# Minibinder design against a Clp ATPase C-terminal domain-containing protein

The target is a Clp ATPase C-terminal domain-containing protein from Pentapetalae.

Target sequence: MNRIDEYIVFQPLDLKAISKIVEFQMGRVKKMLEQKKMNLEYTKEALDLLAQLGFDPNNGARPVKRVIQEIVKKEISLKLLKGEFAEEDTILLDVDQTNNKLVIKKLEIDNAQVEEMVA

Starting binder sequence: SPEARREAAFLKGVLEALEKDLTNEQLSSLINEFLDFYKEKSAKKGLEELYEEFKRKIRSIEKEIKENPEKRKKLLKKLVNAMIRLVIRVRNN

Co-folded model of the target and the binder:
């Protein structure tokens, strides 16, 4: 560790800045899936939870990329291998509000699902 | 919230209508109603560019439905998917 010339003092990032980094990284994931002819959408709650999980008071937004890789990309890859998605399907990243956990599901289009989504 | 309930009722009505055997004219009318509703909501949030992007996608799918009656069921699924993606994007902001 360089003590003087290489020491960089980072100011703590606020949650707003981290949320923008999350949006940028998730946008890249979305484009990657679009190249495979799949759509990705995510709720505001999912982005907010990702920002919370990727924020470290001592390291700022450094963990954001790792969190997205481990929680989002890995899980989507596992579901793809299991055949849970087909071309033109939309993958939805949401939050299970009861357990405060990210969930990855296939966007299903029926009246009950629409009511849950907007309620 | 009363606004969320109104939106849910509107979307339920749109989805129920899309399950019926609509003529191309009825389909266009229903799509116009959906787009008009979300044009207003998008404008209130400053999301005009996002709205126009999805409008183009939805219109493109509408054209495909009219040109490919043998694929209508599959293309209607694609249409509803695009509609719900707009709903999610507008709600997120």
């Amino acid at each position: 560790m360089n003590r003087i010339d290489e020491y960089i003092v980072f100011q703590p990032l606020d949650l707003k800045a981290i949320s923008k980094i999350v949006e940028f990284q998730m946008g890249r994931v979305k484009k990657m899936l679009e190249q495979k002819k799949m759509n990705l959408e995510y709720t505001k709650e999912a982005l907010d939870l990702l920002a919370q999980l990727g924020f470290d008071p001592n390291n700022g937004a450094r963990p954001v990329k790792r969190v997205i890789q481990e929680i989002v990309k890995k899980e989507i890859s596992l579901k793809l291998l299991k055949g849970e998605f087909a071309e033109e399907d939309t993958i939805l990243l949401d939050v299970d509000q009861t357990n405060n956990k990210l969930v990855i599901k296939k966007l299903e289009i029926d009246n009950a699902q629409v009511e849950e989504m907007v309620a | 919230s009363p606004e969320a309930r109104r939106e849910a009722a509107f979307l339920k009505g749109v989805l129920e209508a899309l399950e019926k055997d609509l003529t191309n004219e009825q389909l266009s009318s229903l799509i116009n109603e959906f787009l008009d509703f979300y044009k207003e909501k998008s404008a209130k949030k400053g999301l005009e560019e996002l709205y126009e992007e999805f409008k183009r996608k939805i219109r493109s799918i509408e054209k495909e439905i009219k040109e490919n009656p043998e694929k209508r069921k599959k293309l209607l699924k694609k249409l509803v998917n695009a509609m719900i993606r707009l709903v999610i994007r507008v709600r997120n902001n």

All structures and binding outcomes here are computed predictions, not measurements.

## Round 1: Glu16Met/Lys78Tyr

Glu16Met/Lys78Tyr seems binding-neutral in the prediction, so the starting design remains the parent. In binder helix 1, Met16 gives up a marginal contact with target Asn111. In helix 4, Tyr78 rests against target Glu88, which lysine only grazed, and binder Lys12 also reaches target Glu115. These small changes bring no net benefit.

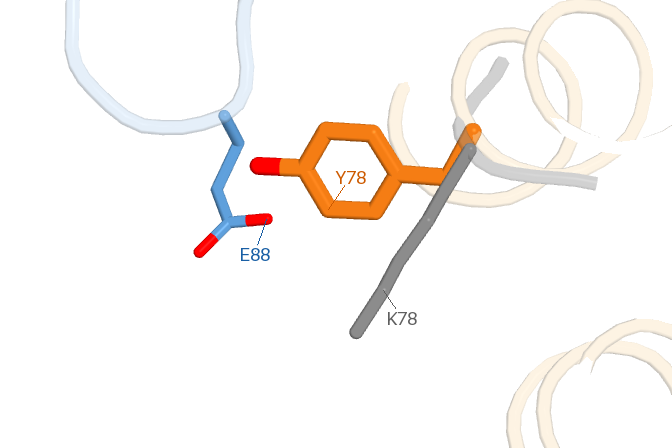
Lys78Tyr beside target Glu88, with the old side chain gray, the new one orange and target residues blue. In every panel, a dashed line is a polar contact in that particular model; the text follows the consensus of the predictions, so the two can differ.

## Round 2: Glu3Asp/Glu16His/Phe37Tyr

The Glu3Asp/Glu16His/Phe37Tyr variant is predicted to be affinity-neutral and is not kept. Binder positions 3 (helix 1) and 37 (helix 2) make no lasting target contact before or after. His16 loses the faint touch on target Asn111, while Lys12 again meets target Glu115. Glu16 appears dispensable.

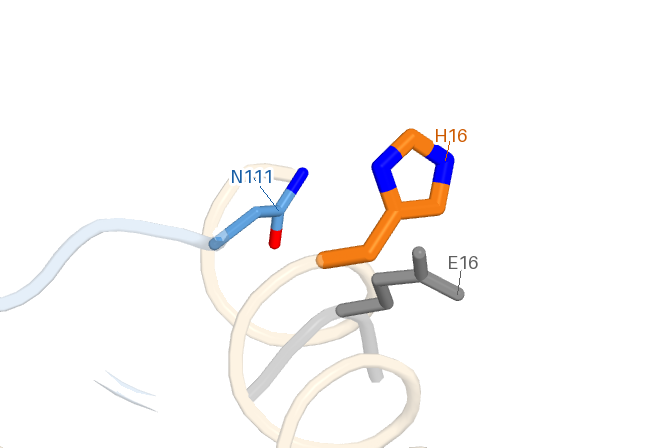
Glu16His with target Asn111.

## Round 3: Ala8Ser/Glu16Ile/Phe54Tyr

With Ala8Ser/Glu16Ile/Phe54Tyr, the binder is expected to bind less avidly, and the parent stays. In the parent, Ala8, Glu16 and Phe54 (helix 3) only brush target Val118, Asn111 and Glu41, respectively. The variant cannot be placed reliably on the target, and such light contacts do not explain the loss.

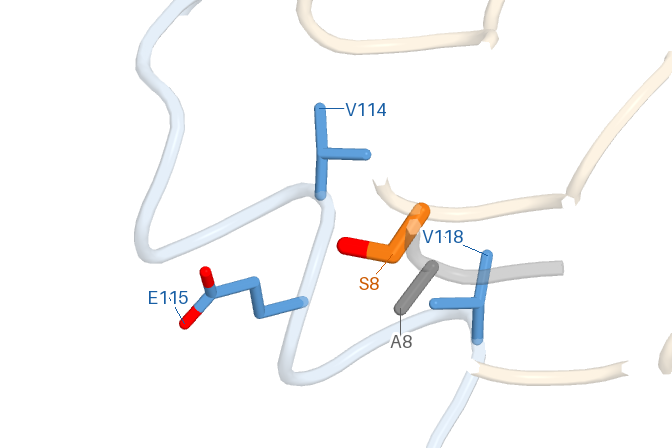
Ala8Ser with target Val114, Glu115 and Val118.

## Round 4: Ile84Met/Val90Glu

Ile84Met/Val90Glu seems to help modelled binding and becomes the parent. Both sites are in binder helix 4. Ile84 lay against target Leu107 and Met117; Met84 keeps Met117 and reaches Ile109 and Val114, while binder Ile88 takes up Leu107. A longer, flexible side chain plausibly suits this broad hydrophobic patch. Position 90 makes no steady target contact as either residue, but neither mutation is tested alone.

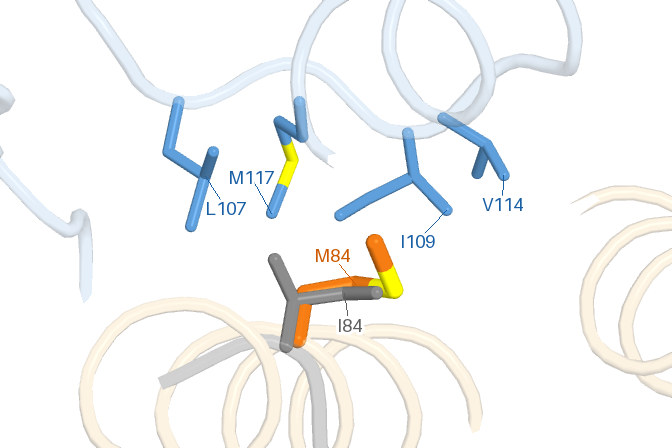
Ile84Met among target Leu107, Ile109, Val114 and Met117.

## Round 5: Ala8Lys

Ala8Lys, compared with the parent, is predicted to preserve affinity and is not carried forward. Ala8 sits against target Val118. Lysine keeps that contact, hydrogen-bonds to the Val118 backbone and forms a salt bridge with target Glu115, while binder Met84 loses target Val114. Exposed polar interactions often yield little because they compete with water, which may apply here.

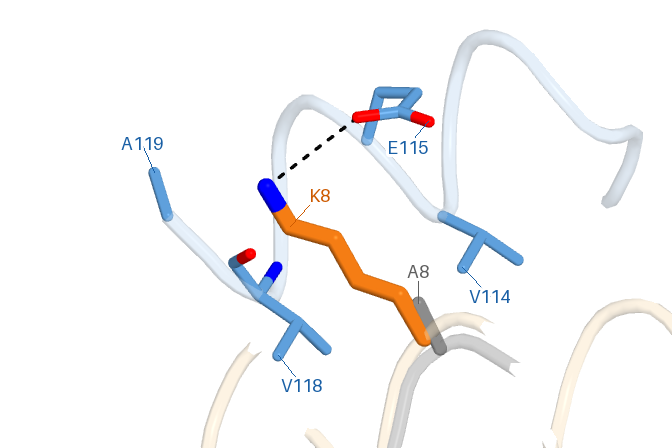
Ala8Lys with target Val114, Glu115, Val118 and Ala119.

## Round 6: Arg91Trp/Asn92Trp

Arg91Trp/Asn92Trp seems to hurt predicted binding severely and is dropped. At the end of the parent's helix 4, Arg91 hydrogen-bonds to the backbone of target Met117 and Ala119, and Asn92 to that of target Tyr42 and Lys44. The variant has no dependable placement. Bulky indole rings probably cannot reproduce these bonds, though the two mutations' effects cannot be separated.

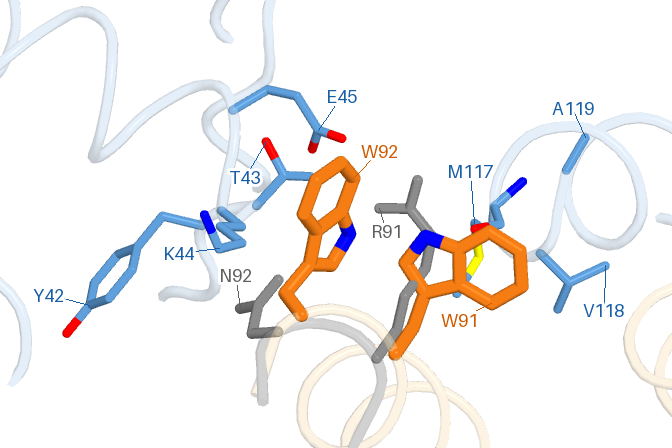
Arg91Trp/Asn92Trp laid onto the parent's pose, with target Tyr42 through Glu45 and Met117 through Ala119.

## Round 7: Glu19Lys

In the modelled complex, Glu19Lys is an affinity-neutral change, so the parent stays. Neither residue at this helix 1 position holds a target contact. Elsewhere, binder Lys12 gains a salt bridge with target Glu115 and Glu16 a hydrogen bond to target Asn111, while Met84 loses target Val114. Contacts can evidently shift without changing the outcome.

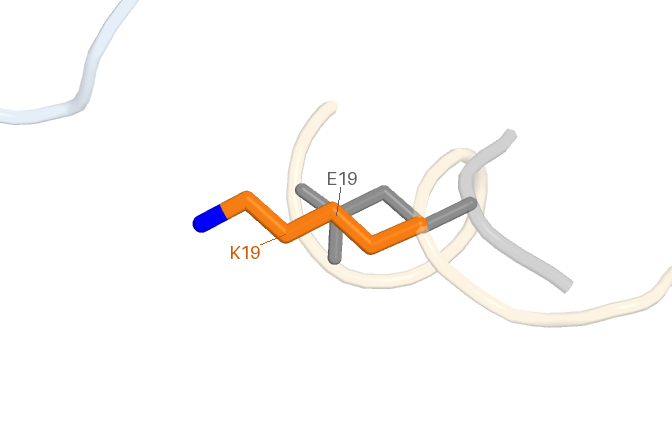
Glu19Lys, with no target residue close enough to draw.

## Round 8: Ala8Glu/Leu11Met/Lys12Leu

With Ala8Glu/Leu11Met/Lys12Leu, the binder is predicted to bind far less avidly, and the set is discarded. The parent's Ala8, Leu11 and Lys12 meet target Val118, Val114 and Asn111, respectively; the variant finds no convincing binding mode. Adding an acid and removing a lysine near target Glu115 could be electrostatically unfavorable, although Met11 may also disturb the fit.

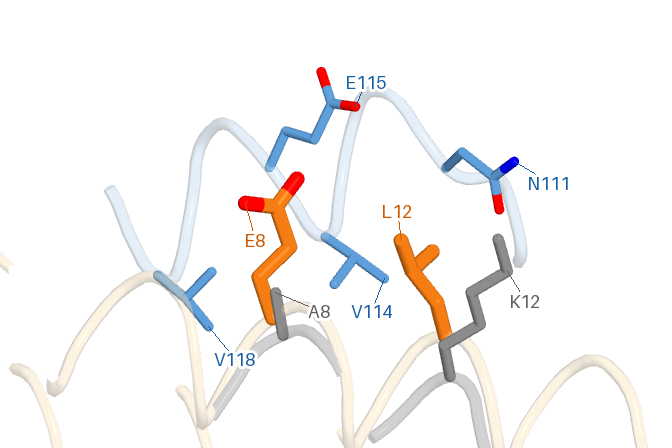
Ala8Glu and Lys12Leu with target Asn111, Val114, Glu115 and Val118.

## Round 9: Leu15Val/Ile88Val

Leu15Val/Ile88Val seems not to matter for computed binding and is not kept. In helix 1, position 15 moves from target Val114 to Ile109 and Asp110. In helix 4, Val88 keeps target Leu107 but loses Glu41 and Met117. Binder Met84 gains target Leu107, and Lys12 loses target Asn111. The hydrophobic face appears able to rearrange around slightly smaller side chains.

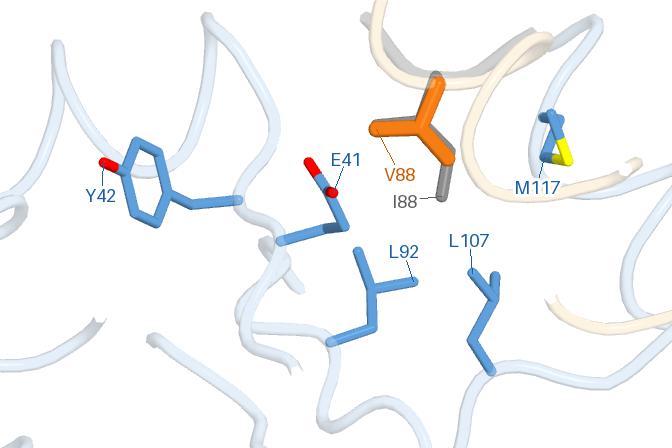
Ile88Val with target Glu41, Tyr42, Leu92, Leu107 and Met117.

## Round 10: Asn81Val

Asn81Val is predicted to enhance affinity over the parent, and replaces it. In helix 4, Asn81 hydrogen-bonded to target Thr90, whereas valine only skims Thr90 and Leu107. Helix 1 adjusts too: Leu11 gains target Met117, Leu15 gains Asp110, and Lys12 trades Asn111 for a salt bridge with Glu115. Binder Glu7 loses target Val118, and Met84 loses Val114.

This single mutation shows that the hydrogen bond is expendable. A small nonpolar residue may be easier to bury beside target Leu107 than an amide.

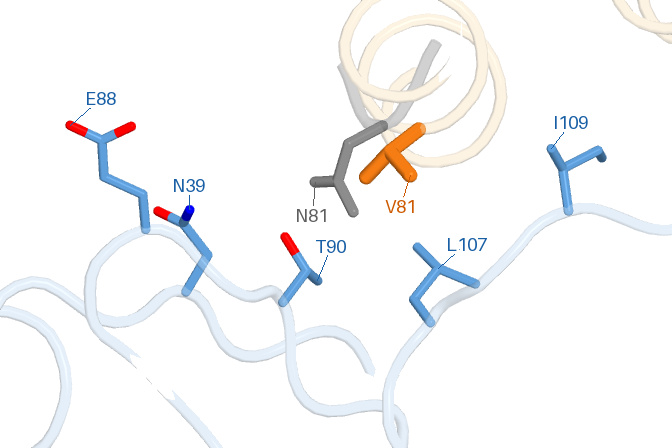
Asn81Val with target Asn39, Glu88, Thr90, Leu107 and Ile109.

## Round 11: Ala8Lys/Lys12Met

Ala8Lys/Lys12Met seems to hurt binding in the prediction and is dropped. Lys8 lies against target Glu115 and Val118 but forms no salt bridge. Met12 contacts target Asn111 and Val114, giving up the Lys12 salt bridge to Glu115. Since Ala8Lys alone was neutral on an earlier parent, losing Lys12 is the likelier cause.

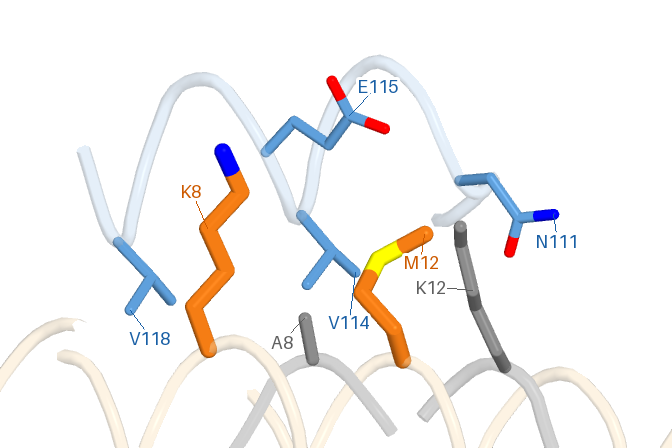
Ala8Lys and Lys12Met with target Asn111, Val114, Glu115 and Val118.

## Round 12: Val81Trp/Arg89Leu/Asn92Arg

The Val81Trp/Arg89Leu/Asn92Arg variant is predicted to be strongly affinity-reducing, with no trustworthy placement, and the parent stays. Along helix 4, it puts a large ring near target Thr90 and Leu107, removes the Arg89 salt bridge to target Glu41, and replaces the asparagine bonded to the target Tyr42 and Lys44 backbone. Any of these could be responsible.

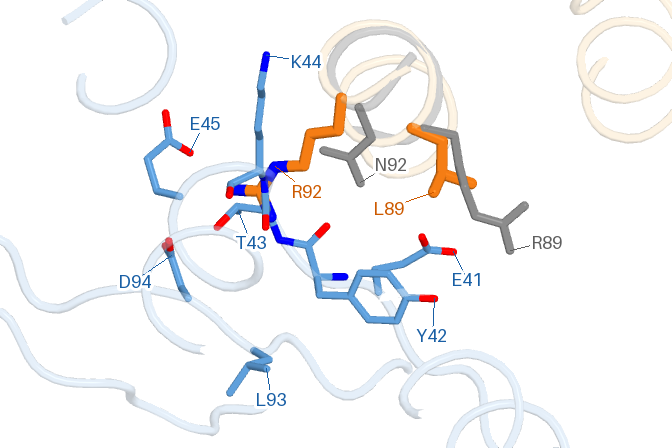
Arg89Leu and Asn92Arg laid onto the parent's pose, with target Glu41 through Glu45, Leu93 and Asp94.

## Round 13: Phe54Tyr/Lys78Asn

With Phe54Tyr/Lys78Asn, the modelled binder may well hold the target far less avidly, so neither mutation is kept. Tyr54 grazes target Glu41 just as phenylalanine did, and position 78 has no steady contact either way. Binder Arg89 loses its salt bridge to Glu41, but this hardly explains so large a drop. Phe54Tyr also appeared in the unfavorable round 3, making it a suspect without isolating it.

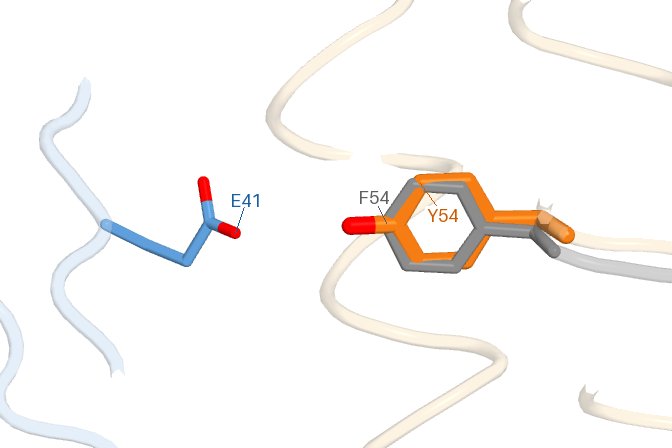
Phe54Tyr beside target Glu41.

## Round 14: Val80Ile/Arg89Tyr

Val80Ile/Arg89Tyr seems very harmful to predicted binding and is discarded; its position on the target is uncertain. The parent's Val80, in helix 4, rests on target Ile109, where a larger residue might crowd the fit. Tyr89 removes a positive charge near target Lys30 but cannot form the salt bridge to Glu41. As in round 12, that bridge may matter more than the nearby repulsion.

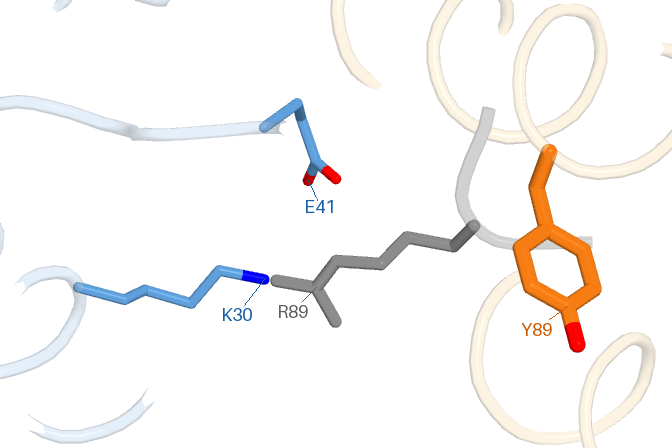
Arg89Tyr with target Lys30 and Glu41.

## Round 15: Ala8Lys/Val80Gly/Val87Ile

Ala8Lys/Val80Gly/Val87Ile, compared with the parent, is predicted to enhance affinity greatly and is carried forward. Lys8 forms a salt bridge with target Glu115 and lies against Val118. In helix 4, Ile87 reaches target Met117, where valine had no steady contact. Gly80 has little contact with target Ile109, but binder Leu11 and Lys77 now meet that residue, and Leu15 gains target Val114.

Removing the side chain at 80 may let Ile109 settle between the binder's helices. Ala8Lys brought no gain in earlier rounds, which points toward the helix 4 mutations or the combination, but none is isolated here.

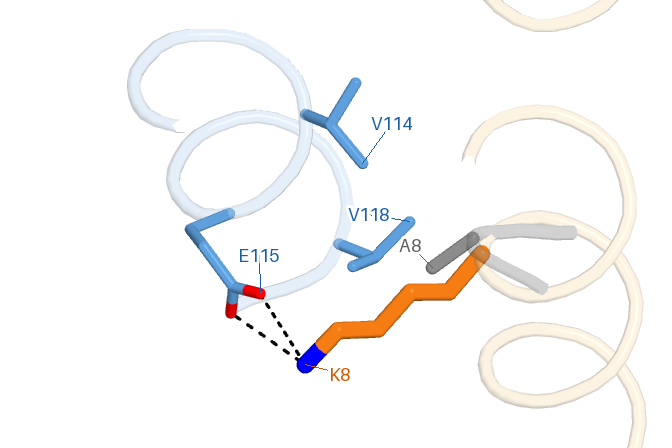
Ala8Lys with target Val114, Glu115 and Val118.

## Round 16: Ala4Val/Leu11Asp

Ala4Val/Leu11Asp seems to hurt computed binding badly, and the parent stays. Val4, early in helix 1, loses a faint contact with target Val118, and Asp11 loses the leucine's contacts with target Ile109 and Val114. The binder shifts: Lys8 and Lys12 lose their salt bridges to target Glu115, while binder Phe54, Arg59 and Leu76 meet target Met117, Val118 and Val114, respectively. The likely cause is the cost of burying a carboxylate against hydrophobic residues, though Val4 may contribute.

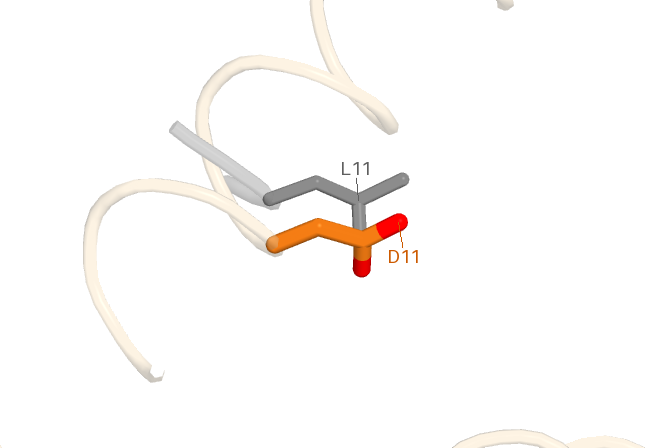
Leu11Asp with the old binder laid onto the new pose, and no target residue close enough to draw.

## Round 17: Leu18Met/Gly80Tyr/Ile88Trp

The Leu18Met/Gly80Tyr/Ile88Trp variant is predicted to be sharply affinity-reducing and is not kept. In the parent, Leu18 (helix 1) and Gly80 lightly touch target Ile109, while Ile88 fits against target Glu41, Leu107 and Met117. No reliable complex emerges for the variant. Aromatic rings at 80 and 88 probably overfill the interface, though individual effects are unresolved.

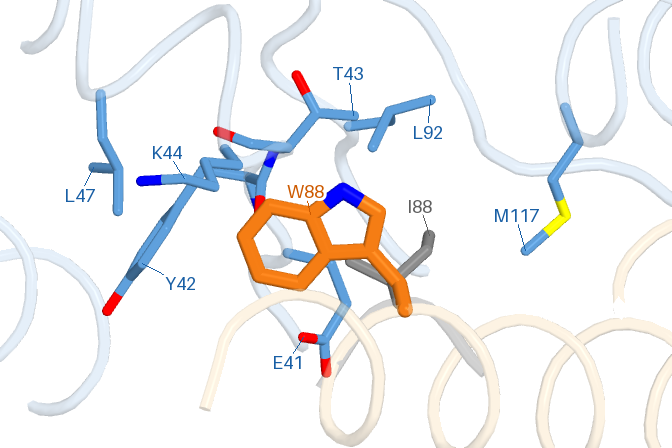
Ile88Trp laid onto the parent's pose, with target Glu41 through Lys44, Leu47, Leu92 and Met117.

## Best design

The best design comes from round 15 and carries Ala8Lys/Val80Gly/Asn81Val/Ile84Met/Val87Ile/Val90Glu. It is predicted to bind far better than the starting design, with a confidently modelled interface.

Final binder sequence: SPEARREKAFLKGVLEALEKDLTNEQLSSLINEFLDFYKEKSAKKGLEELYEEFKRKIRSIEKEIKENPEKRKKLLKKLGVAMMRLIIRERNN

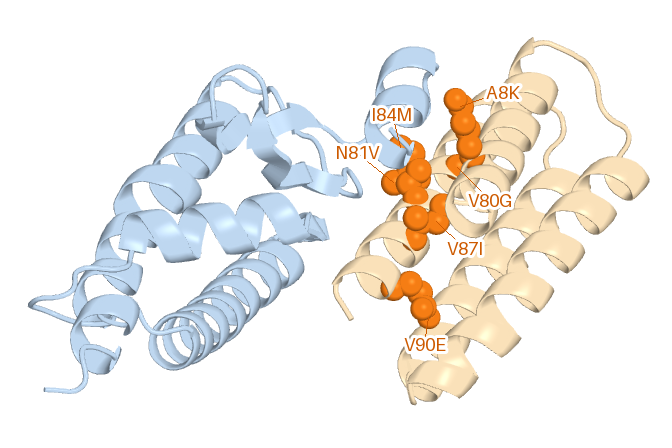
The final complex, with the target pale blue, the binder pale orange and side chains that differ from the start as orange spheres.

## What this target wants from a binder

The predictions favor aliphatic side chains on helices 1 and 4 covering target Leu107, Ile109, Val114 and Met117. Binder Leu11, Val14 and Leu15 supply one side, and Val81, Met84, Ile87 and Ile88 the other, with glycine at 80 apparently leaving room for Ile109. Valine at 81 in place of asparagine is the only gain traced to a single mutation.

Around this patch, the predictions favor positive charges facing the target's acids: binder Lys12 toward Glu115, and Arg85 and Arg89 toward Glu41. Lys8 also pairs with Glu115 but adds nothing alone. At the end of helix 4, they favor keeping Arg91 and Asn92, which hydrogen-bond to the target backbone at Met117 and at Tyr42 and Lys44, respectively. Binder positions 3, 16, 19 and 37 tolerate the changes seen in neutral rounds.

The predictions disfavor variants with acids at binder position 8 or 11, tyrosine at 54, large aromatics at 80, 81, 88, 91 or 92, or loss of Lys12 or Arg89. Each was tested alongside other mutations, so these are cautions rather than isolated effects.